The target is a HigA family addiction module antidote protein from Pseudomonadota, possibly a single domain of it: MRTLGYVTPGDVLREEFLEPLAISGRQLARDIGVAPNRISQLLKGERSVTAETALLLAKRFETSPEFWLNLQNSHDLEKARDKLSASGLSFPEWGPHSSVL

The starting design is a minibinder of 80 residues: QLPAERRDRIAEAALEFALEDALRRHPDDRERREKIRAFYDIDRERNEEAFAEFEASGGPPSPTLLSRAFLRAFLEFARQ

This is the structural model for those sequences.
């Protein structure tokens, strides 16, 4: 069980884009041409951001596609590190400003 | 309604990747710093502590210095 939970791209989409702009998930689905269930699952953290979704979100919100993909990658890496560390593995720091997990 | 700590973590992640996005789109290090500095100057009153932290480290401001309004404005700036 995570103590604070992981940040998903859906969390960022809901809290930093949809809520402040008063855009519903249904409206977003219409705006970018996808089924409402795909947006619903993304917001719940049940669906990962794919490259296609990253492009659509980037166009809608004027970010880069990498903004969304990097959120997904960071989530996936944090989750995987926690799982593997629980099994006894450790990992080096990967860059000049890496933080300790 | 999310707990404040949870919302702060979400805002921090958004800011971190917005900064990375801005840095990627401005490959010259001096140009990147000038663009980010100009952004902090746009709303100096709300950004004073975040601006000081950026000047000292060049990294993302801490979550305790962020406001949702500042993050929103910075995400808009990073898209330019």
């Amino acid at each position: 069980m995570r103590t604070l939970g992981y940040v998903t791209p859906g969390d960022v989409l809901r809290e930093e884009f949809l809520e402040p702009l008063a855009i519903s998930g249904r409206q977003l689905a219409r705006d970018i041409g996808v089924a409402p269930n795909r947006i619903s699952q993304l917001l719940k953290g049940e669906r990962s951001v794919t490259a296609e979704t990253a492009l659509l979100l980037a166009k809608r919100f004027e970010t880069s596609p990498e903004f969304w993909l990097n959120l997904q990658n960071s989530h996936d890496l944090e989750k995987a590190r926690d799982k593997l560390s629980a099994s006894g593995l450790s990992f080096p720091e990967w860059g000049p400003h890496s933080s300790v997990l | 309604q999310l707990p404040a700590e949870r919302r702060d973590r979400i805002a921090e992640a958004a800011l971190e990747f917005a900064l990375e996005d801005a840095l990627r789109r401005h490959p010259d290090d001096r140009e990147r710093r000038e663009k980010i500095r100009a952004f902090y100057d746009i709303d100096r009153e709300r950004n004073e502590e975040a601006f000081a932290e950026f000047e000292a480290s060049g990294g993302p401001p801490s979550p305790t210095l962020l406001s949702r309004a500042f993050l929103r404005a910075f995400l808009e700036f990073a898209r330019q």

The site on the target combines an N-terminal loop (Leu4 to Val7), a largely acidic helical stretch (Asp11 to Leu21) and a patch running from Phe61 to Ser74. The binder meets it mainly with helices 1 and 3. All structures, and all gains, losses and ties described here, are computed rather than measured. Each step changes the parent, meaning the best design so far.

The first step changes binder arginine 9 to histidine, alanine 14 to glutamate, phenylalanine 17 to glutamine and arginine 24 to glutamine. The variant is far less likely to bind, by the model, and has no reliable placement. In the parent, Ala14 touches target Val12, and Phe17 lies against target Phe67, Asn70, Leu71 and Ser74. Polar groups may suit these mostly nonpolar surfaces poorly, but no single change can be blamed.

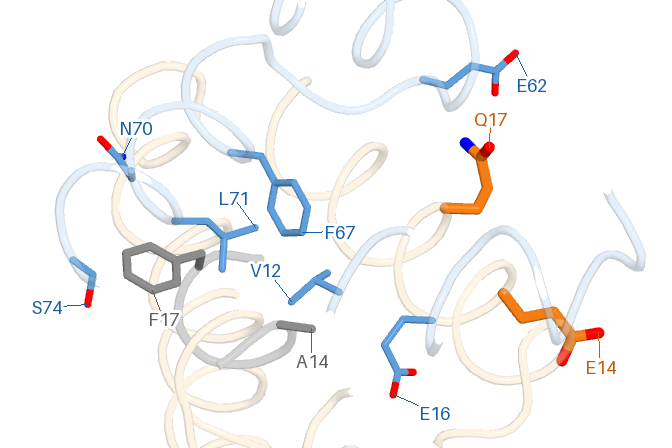
Phenylalanine 17 to glutamine and alanine 14 to glutamate near target Val12, Phe67 and Leu71, with old side chains gray, new ones orange and target residues blue. Here and below, any dashes link polar atoms that lie close in one sampled model; the text follows the consensus of the predictions, so the two can differ.

Next come glutamate 5 to serine, isoleucine 10 to leucine, arginine 24 to histidine and leucine 71 to valine. Together they are expected to hurt badly, and the model cannot settle on a complex. Binder Ile10 sits among target Val7, Asp11, Val12 and Glu15, where even an isomer might fit poorly, though its effect is not isolated.

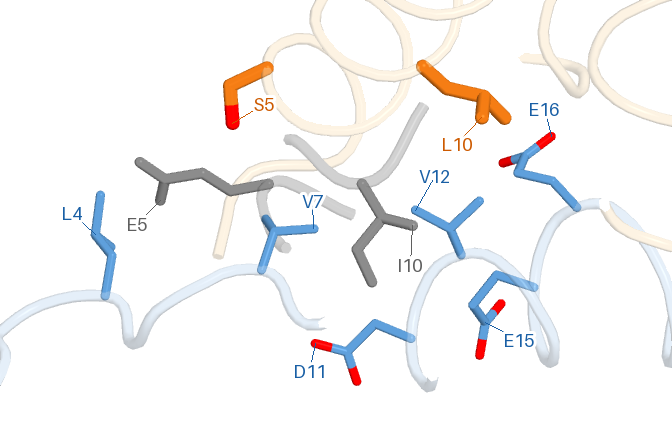
Isoleucine 10 to leucine and glutamate 5 to serine beside target Leu4, Val7, Asp11, Val12 and Glu15.

Asparagine 47 to lysine, in helix 2, comes out ahead in the prediction and is carried forward. Neither residue holds a contact with the target. Elsewhere, binder Asp21 gains a contact with target Phe67, and binder Arg25 hydrogen-bonds to the backbone of target Glu62. Any benefit appears indirect, and the contacts do not reveal its cause.

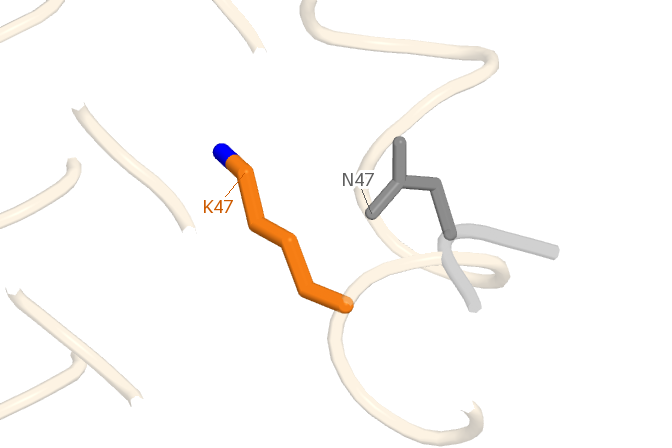
Asparagine 47 to lysine, with no target residue close enough to draw.

Aspartate 21 to serine is expected to reduce affinity sharply. The parent's aspartate hydrogen-bonds to both the side chain and backbone of target Ser64 and touches target Thr63 and Phe67. The variant cannot be placed with confidence, which suggests that the shorter, uncharged serine fails to maintain this anchor.

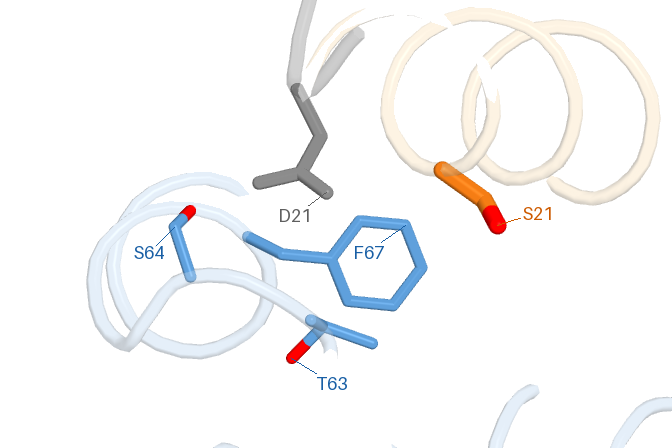
Aspartate 21 to serine beside target Thr63, Ser64 and Phe67.

Glutamate 20 to isoleucine leaves the prediction about level, so the parent stays. Both side chains only graze target Asn70, and isoleucine also brushes target Leu101. Binder Arg37 gains a hydrogen bond to the backbone of that leucine, while binder Asp21 leaves target Phe67. Position 20 seems peripheral in this pose.

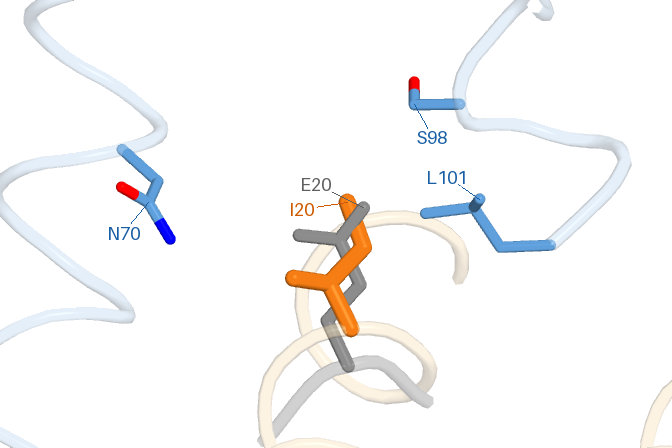
Glutamate 20 to isoleucine near target Asn70, Ser98 and Leu101.

The next step combines arginine 6 to leucine, alanine 11 to glycine, alanine 14 to glutamate and threonine 64 to arginine. It falls far behind in the prediction, with no dependable pose. Leucine cannot reproduce the salt bridge from binder Arg6 to target Asp11, or its hydrogen bonds to the backbone of target Leu4, Gly5 and Tyr6. Glycine may also weaken helix 1, and Glu14 would bring negative charge near target Glu16.

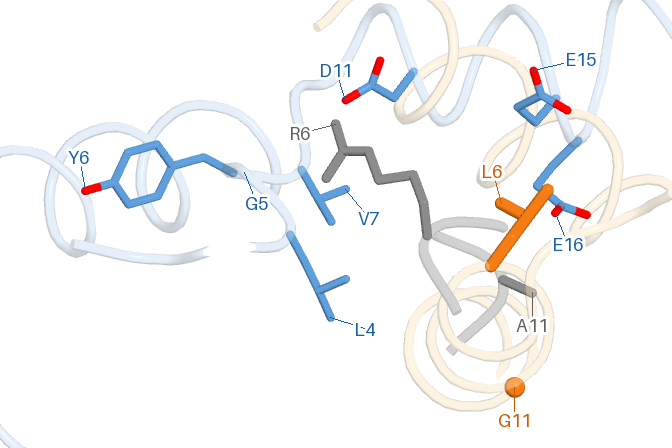
Arginine 6 to leucine and alanine 11 to glycine near target Leu4 to Val7, Asp11 and Glu16.

Arginine 24 to glutamine, now alone, is expected to make little difference and is not kept. The arginine hydrogen-bonds to target Ser64 and rests against target Glu66, whereas glutamine just reaches target Asn70. These arginine contacts appear dispensable, so this change alone probably does not explain the first step's loss.

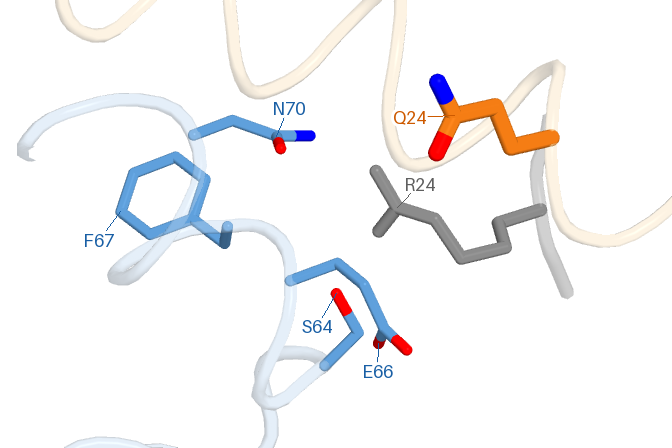
Arginine 24 to glutamine near target Ser64, Glu66, Phe67 and Asn70.

Alanine 14 to leucine is expected to hurt. Leucine keeps the contacts with target Val12 and Glu16 and adds target Phe17 and Phe67, but binder Arg9 loses touch with target Val7. The extra bulk may keep helix 1 from seating closely, despite the added hydrophobic contact.

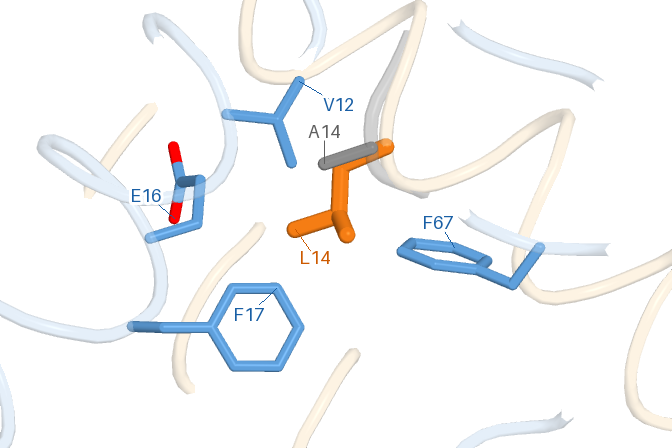
Alanine 14 to leucine among target Val12, Glu16, Phe17 and Phe67.

The following step changes phenylalanine 17 to alanine, leucine 65 to arginine, arginine 68 to histidine and arginine 72 to methionine. This set is expected to enhance affinity greatly and becomes the parent. The pose shifts: binder Ala17 still touches target Phe67 and Leu71, its backbone hydrogen-bonds to target Asn70, and neighboring Ala18 now meets target Phe67.

On helix 3, none of the replaced residues has a stable target contact in the previous parent, although both arginines form salt bridges in the starting design. Now binder His68 hydrogen-bonds to the backbone of target Glu16 and nestles against target Phe17, Pro20 and Leu21. Binder Arg65 and Thr64 reach target Pro20, while Met72 makes only glancing contacts. The shift costs binder Asp21 its bond to the backbone of target Ser64 and brings it near the like-charged target Glu66. A smaller residue 17 may let both helices settle closer, but the credit belongs to the set.

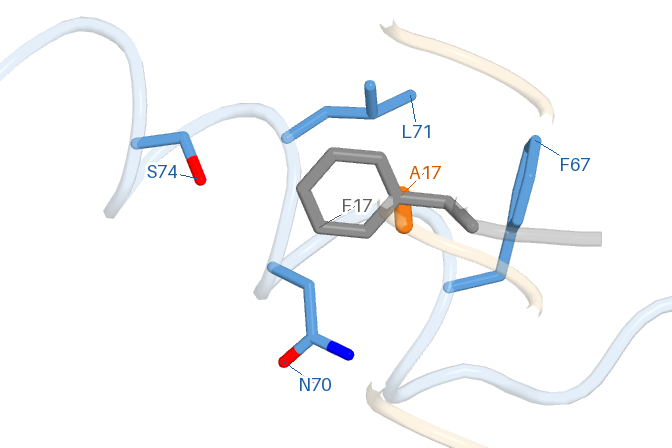
Phenylalanine 17 to alanine beside target Phe67, Asn70, Leu71 and Ser74.

Arginine 9 to glutamine with threonine 64 to serine is expected to help, and both are retained. Binder Gln9 preserves the contacts with target Leu4 and Val7 and the hydrogen bond to the backbone of target Gly5, without placing a positive charge near target Arg2. Binder Ser64 stays against target Pro20 and adds a hydrogen bond to target Glu19. Either the relieved repulsion or the new bond could account for the gain.

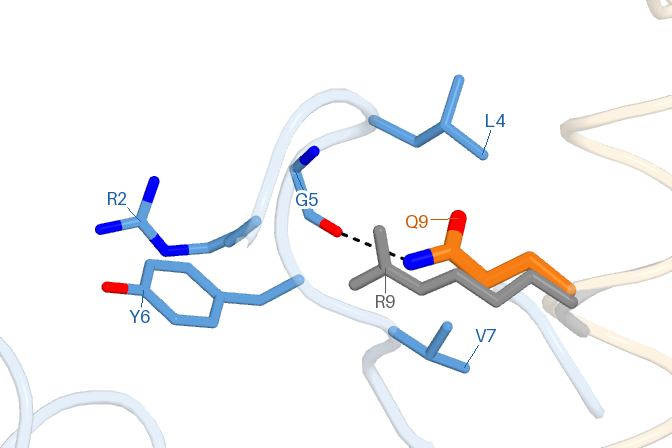
Arginine 9 to glutamine beside target Arg2, Leu4, Gly5 and Val7.

With alanine 73 to glutamate, predicted binding is essentially unchanged, and the parent stands. Neither residue engages the target, which probably explains why the added charge is tolerated.

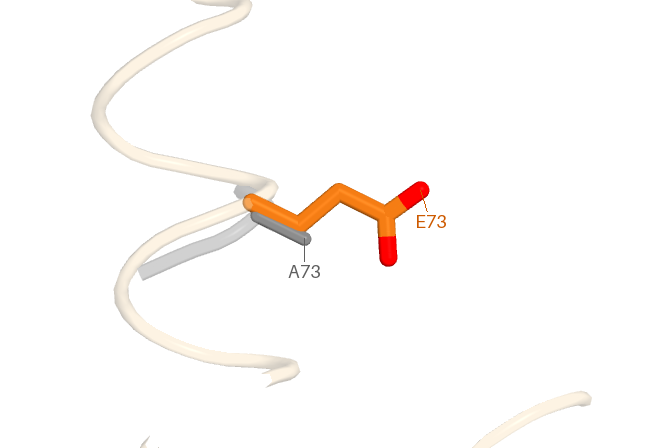
Alanine 73 to glutamate, with no target residue near enough to show.

Leucine 75 to serine makes the design much less likely to bind, by the model. Leucine rests on target Thr63, and serine loses that contact. Binder Arg79 also loses its hydrogen bond to the backbone of target Glu62, and binder Asp21 parts from target Glu66. The larger nonpolar side chain probably steadies this end of helix 3.

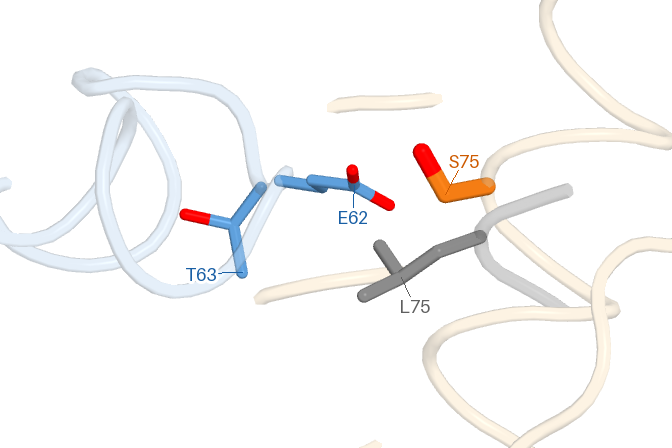
Leucine 75 to serine near target Glu62 and Thr63.

Alanine 13 to leucine comes out behind in the prediction. Both residues touch target Val7, but binder Ala14 now loses target Phe67, and binder Ala17 and Glu20 lose target Asn70. As at position 14, a larger side chain seems to wedge helix 1 away.

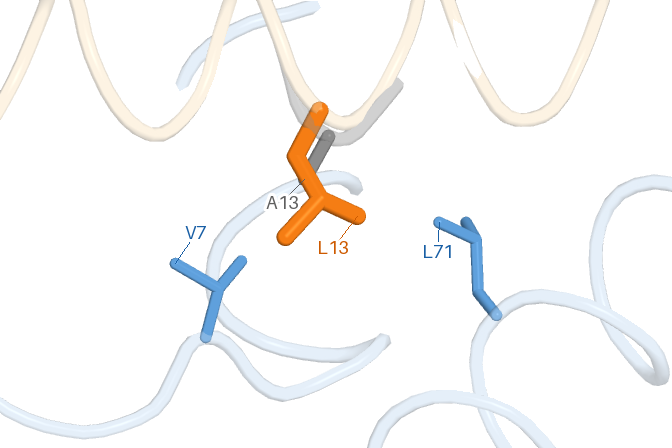
Alanine 13 to leucine near target Val7 and Leu71.

Leucine 2 to glutamine, glutamate 5 to arginine, alanine 13 to glutamate and histidine 68 to leucine are then combined. They are expected to reduce affinity heavily, and the binder's placement becomes uncertain. Leucine lacks the polar ring with which binder His68 can bond to the backbone of target Glu16, and binder Glu13 would put a bulkier, charged group against target Val7. The individual costs remain unknown.

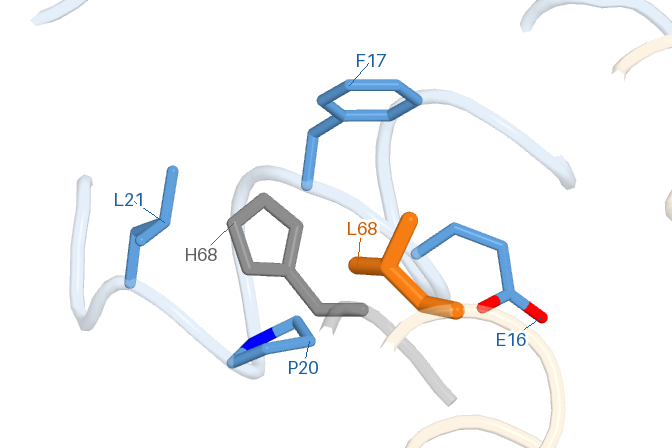
Histidine 68 to leucine beside target Glu16, Phe17, Pro20 and Leu21.

Arginine 6 to glutamine is expected to hurt severely. The salt bridge to target Asp11 and the hydrogen bonds to the backbone of target Leu4 and Tyr6 disappear, and glutamine finds no lasting partner. New contacts with target Pro96 and His97 elsewhere do not compensate. This single change suggests that arginine's reach and charge secure the N-terminal end of the interface.

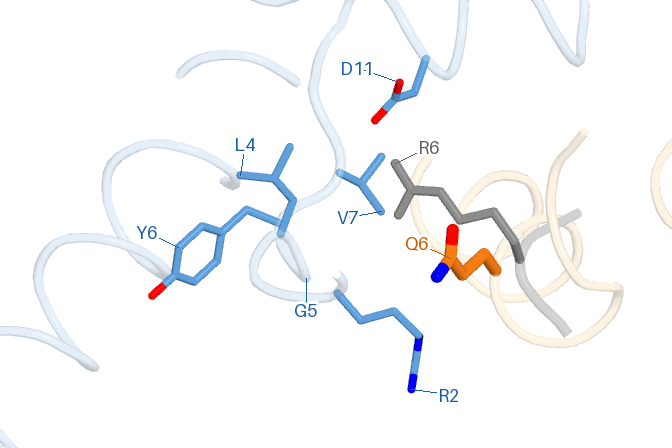
Arginine 6 to glutamine beside target Leu4, Gly5, Tyr6 and Asp11.

Another step brings glutamate 5 to proline, isoleucine 10 to valine, alanine 11 to valine and leucine 71 to tyrosine. The prediction puts it far behind, without a trustworthy complex. Proline and valine are less favorable in helices, and Val10 offers less surface to target Val7 and Val12. Tyrosine may also crowd the place that binder Leu71 occupies against target Phe17 and Phe67. Any of these could contribute.

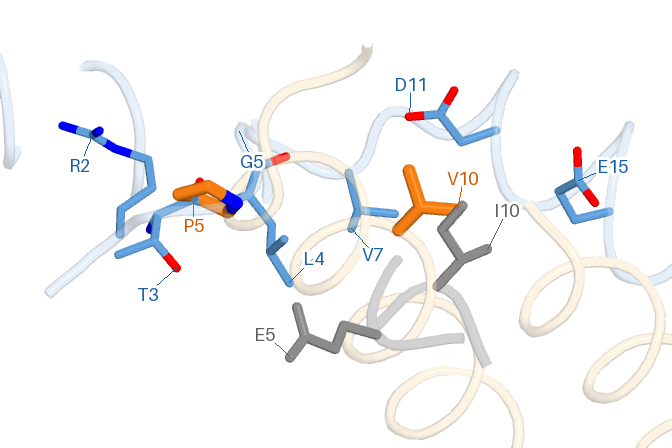
Isoleucine 10 to valine and glutamate 5 to proline near target Leu4, Val7, Asp11 and Glu15.

Isoleucine 10 to arginine with serine 64 to tyrosine is far less likely to bind, by the model, and yields no clear pose. Although target Asp11 and Glu15 are nearby, arginine may fit poorly against the adjoining valines. Tyrosine may be too large to keep the hydrogen bond that binder Ser64 makes with target Glu19. The two effects cannot be separated.

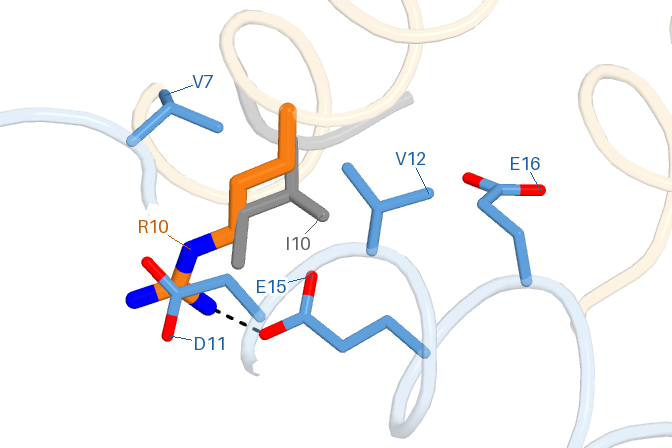
Isoleucine 10 to arginine among target Val7, Asp11, Val12, Glu15 and Glu16.

The best design overall carries Gln9, Ala17, Lys47, Ser64, Arg65, His68 and Met72. It comes out far ahead of the start in the prediction, with a confidently modelled interface: QLPAERRDQIAEAALEAALEDALRRHPDDRERREKIRAFYDIDRERKEEAFAEFEASGGPPSPSRLSHAFLMAFLEFARQ

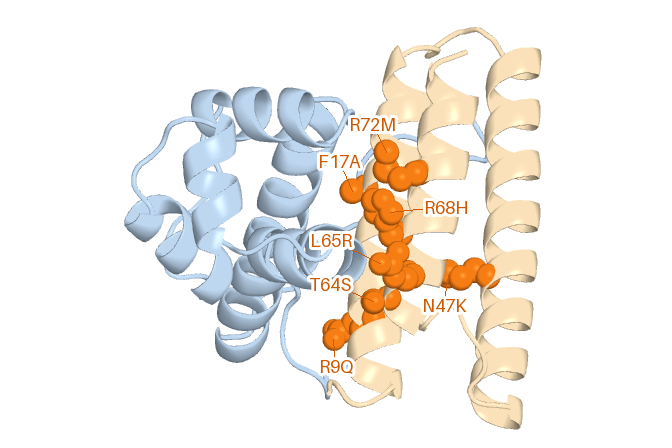
The final complex, with the target pale blue, the binder pale orange and side chains that differ from the start as orange spheres.

The predictions favor a helix 1 that lies close to the target, with small residues at binder positions 13 and 14 and, within the best combination, 17. They favor Arg6 for target Asp11 and the loop backbone, and Asp21 for target Ser64. Neutral Gln9 appears to suit the neighborhood of target Arg2. Ile10 is best left against target Val7 and Val12, although its replacements all fail alongside other changes.

On helix 3, the model favors nonpolar Leu75 against target Thr63. With less direct evidence, it also favors Leu71 against target Phe17 and Phe67, His68 at the backbone of target Glu16, and a small hydrogen-bonding residue at 64 for target Glu19. Binder positions 20, 24 and 73 tolerate the single changes tried. The predictions argue against adding bulk at 13 or 14, and against shortening the side chains at 6, 21 or 75.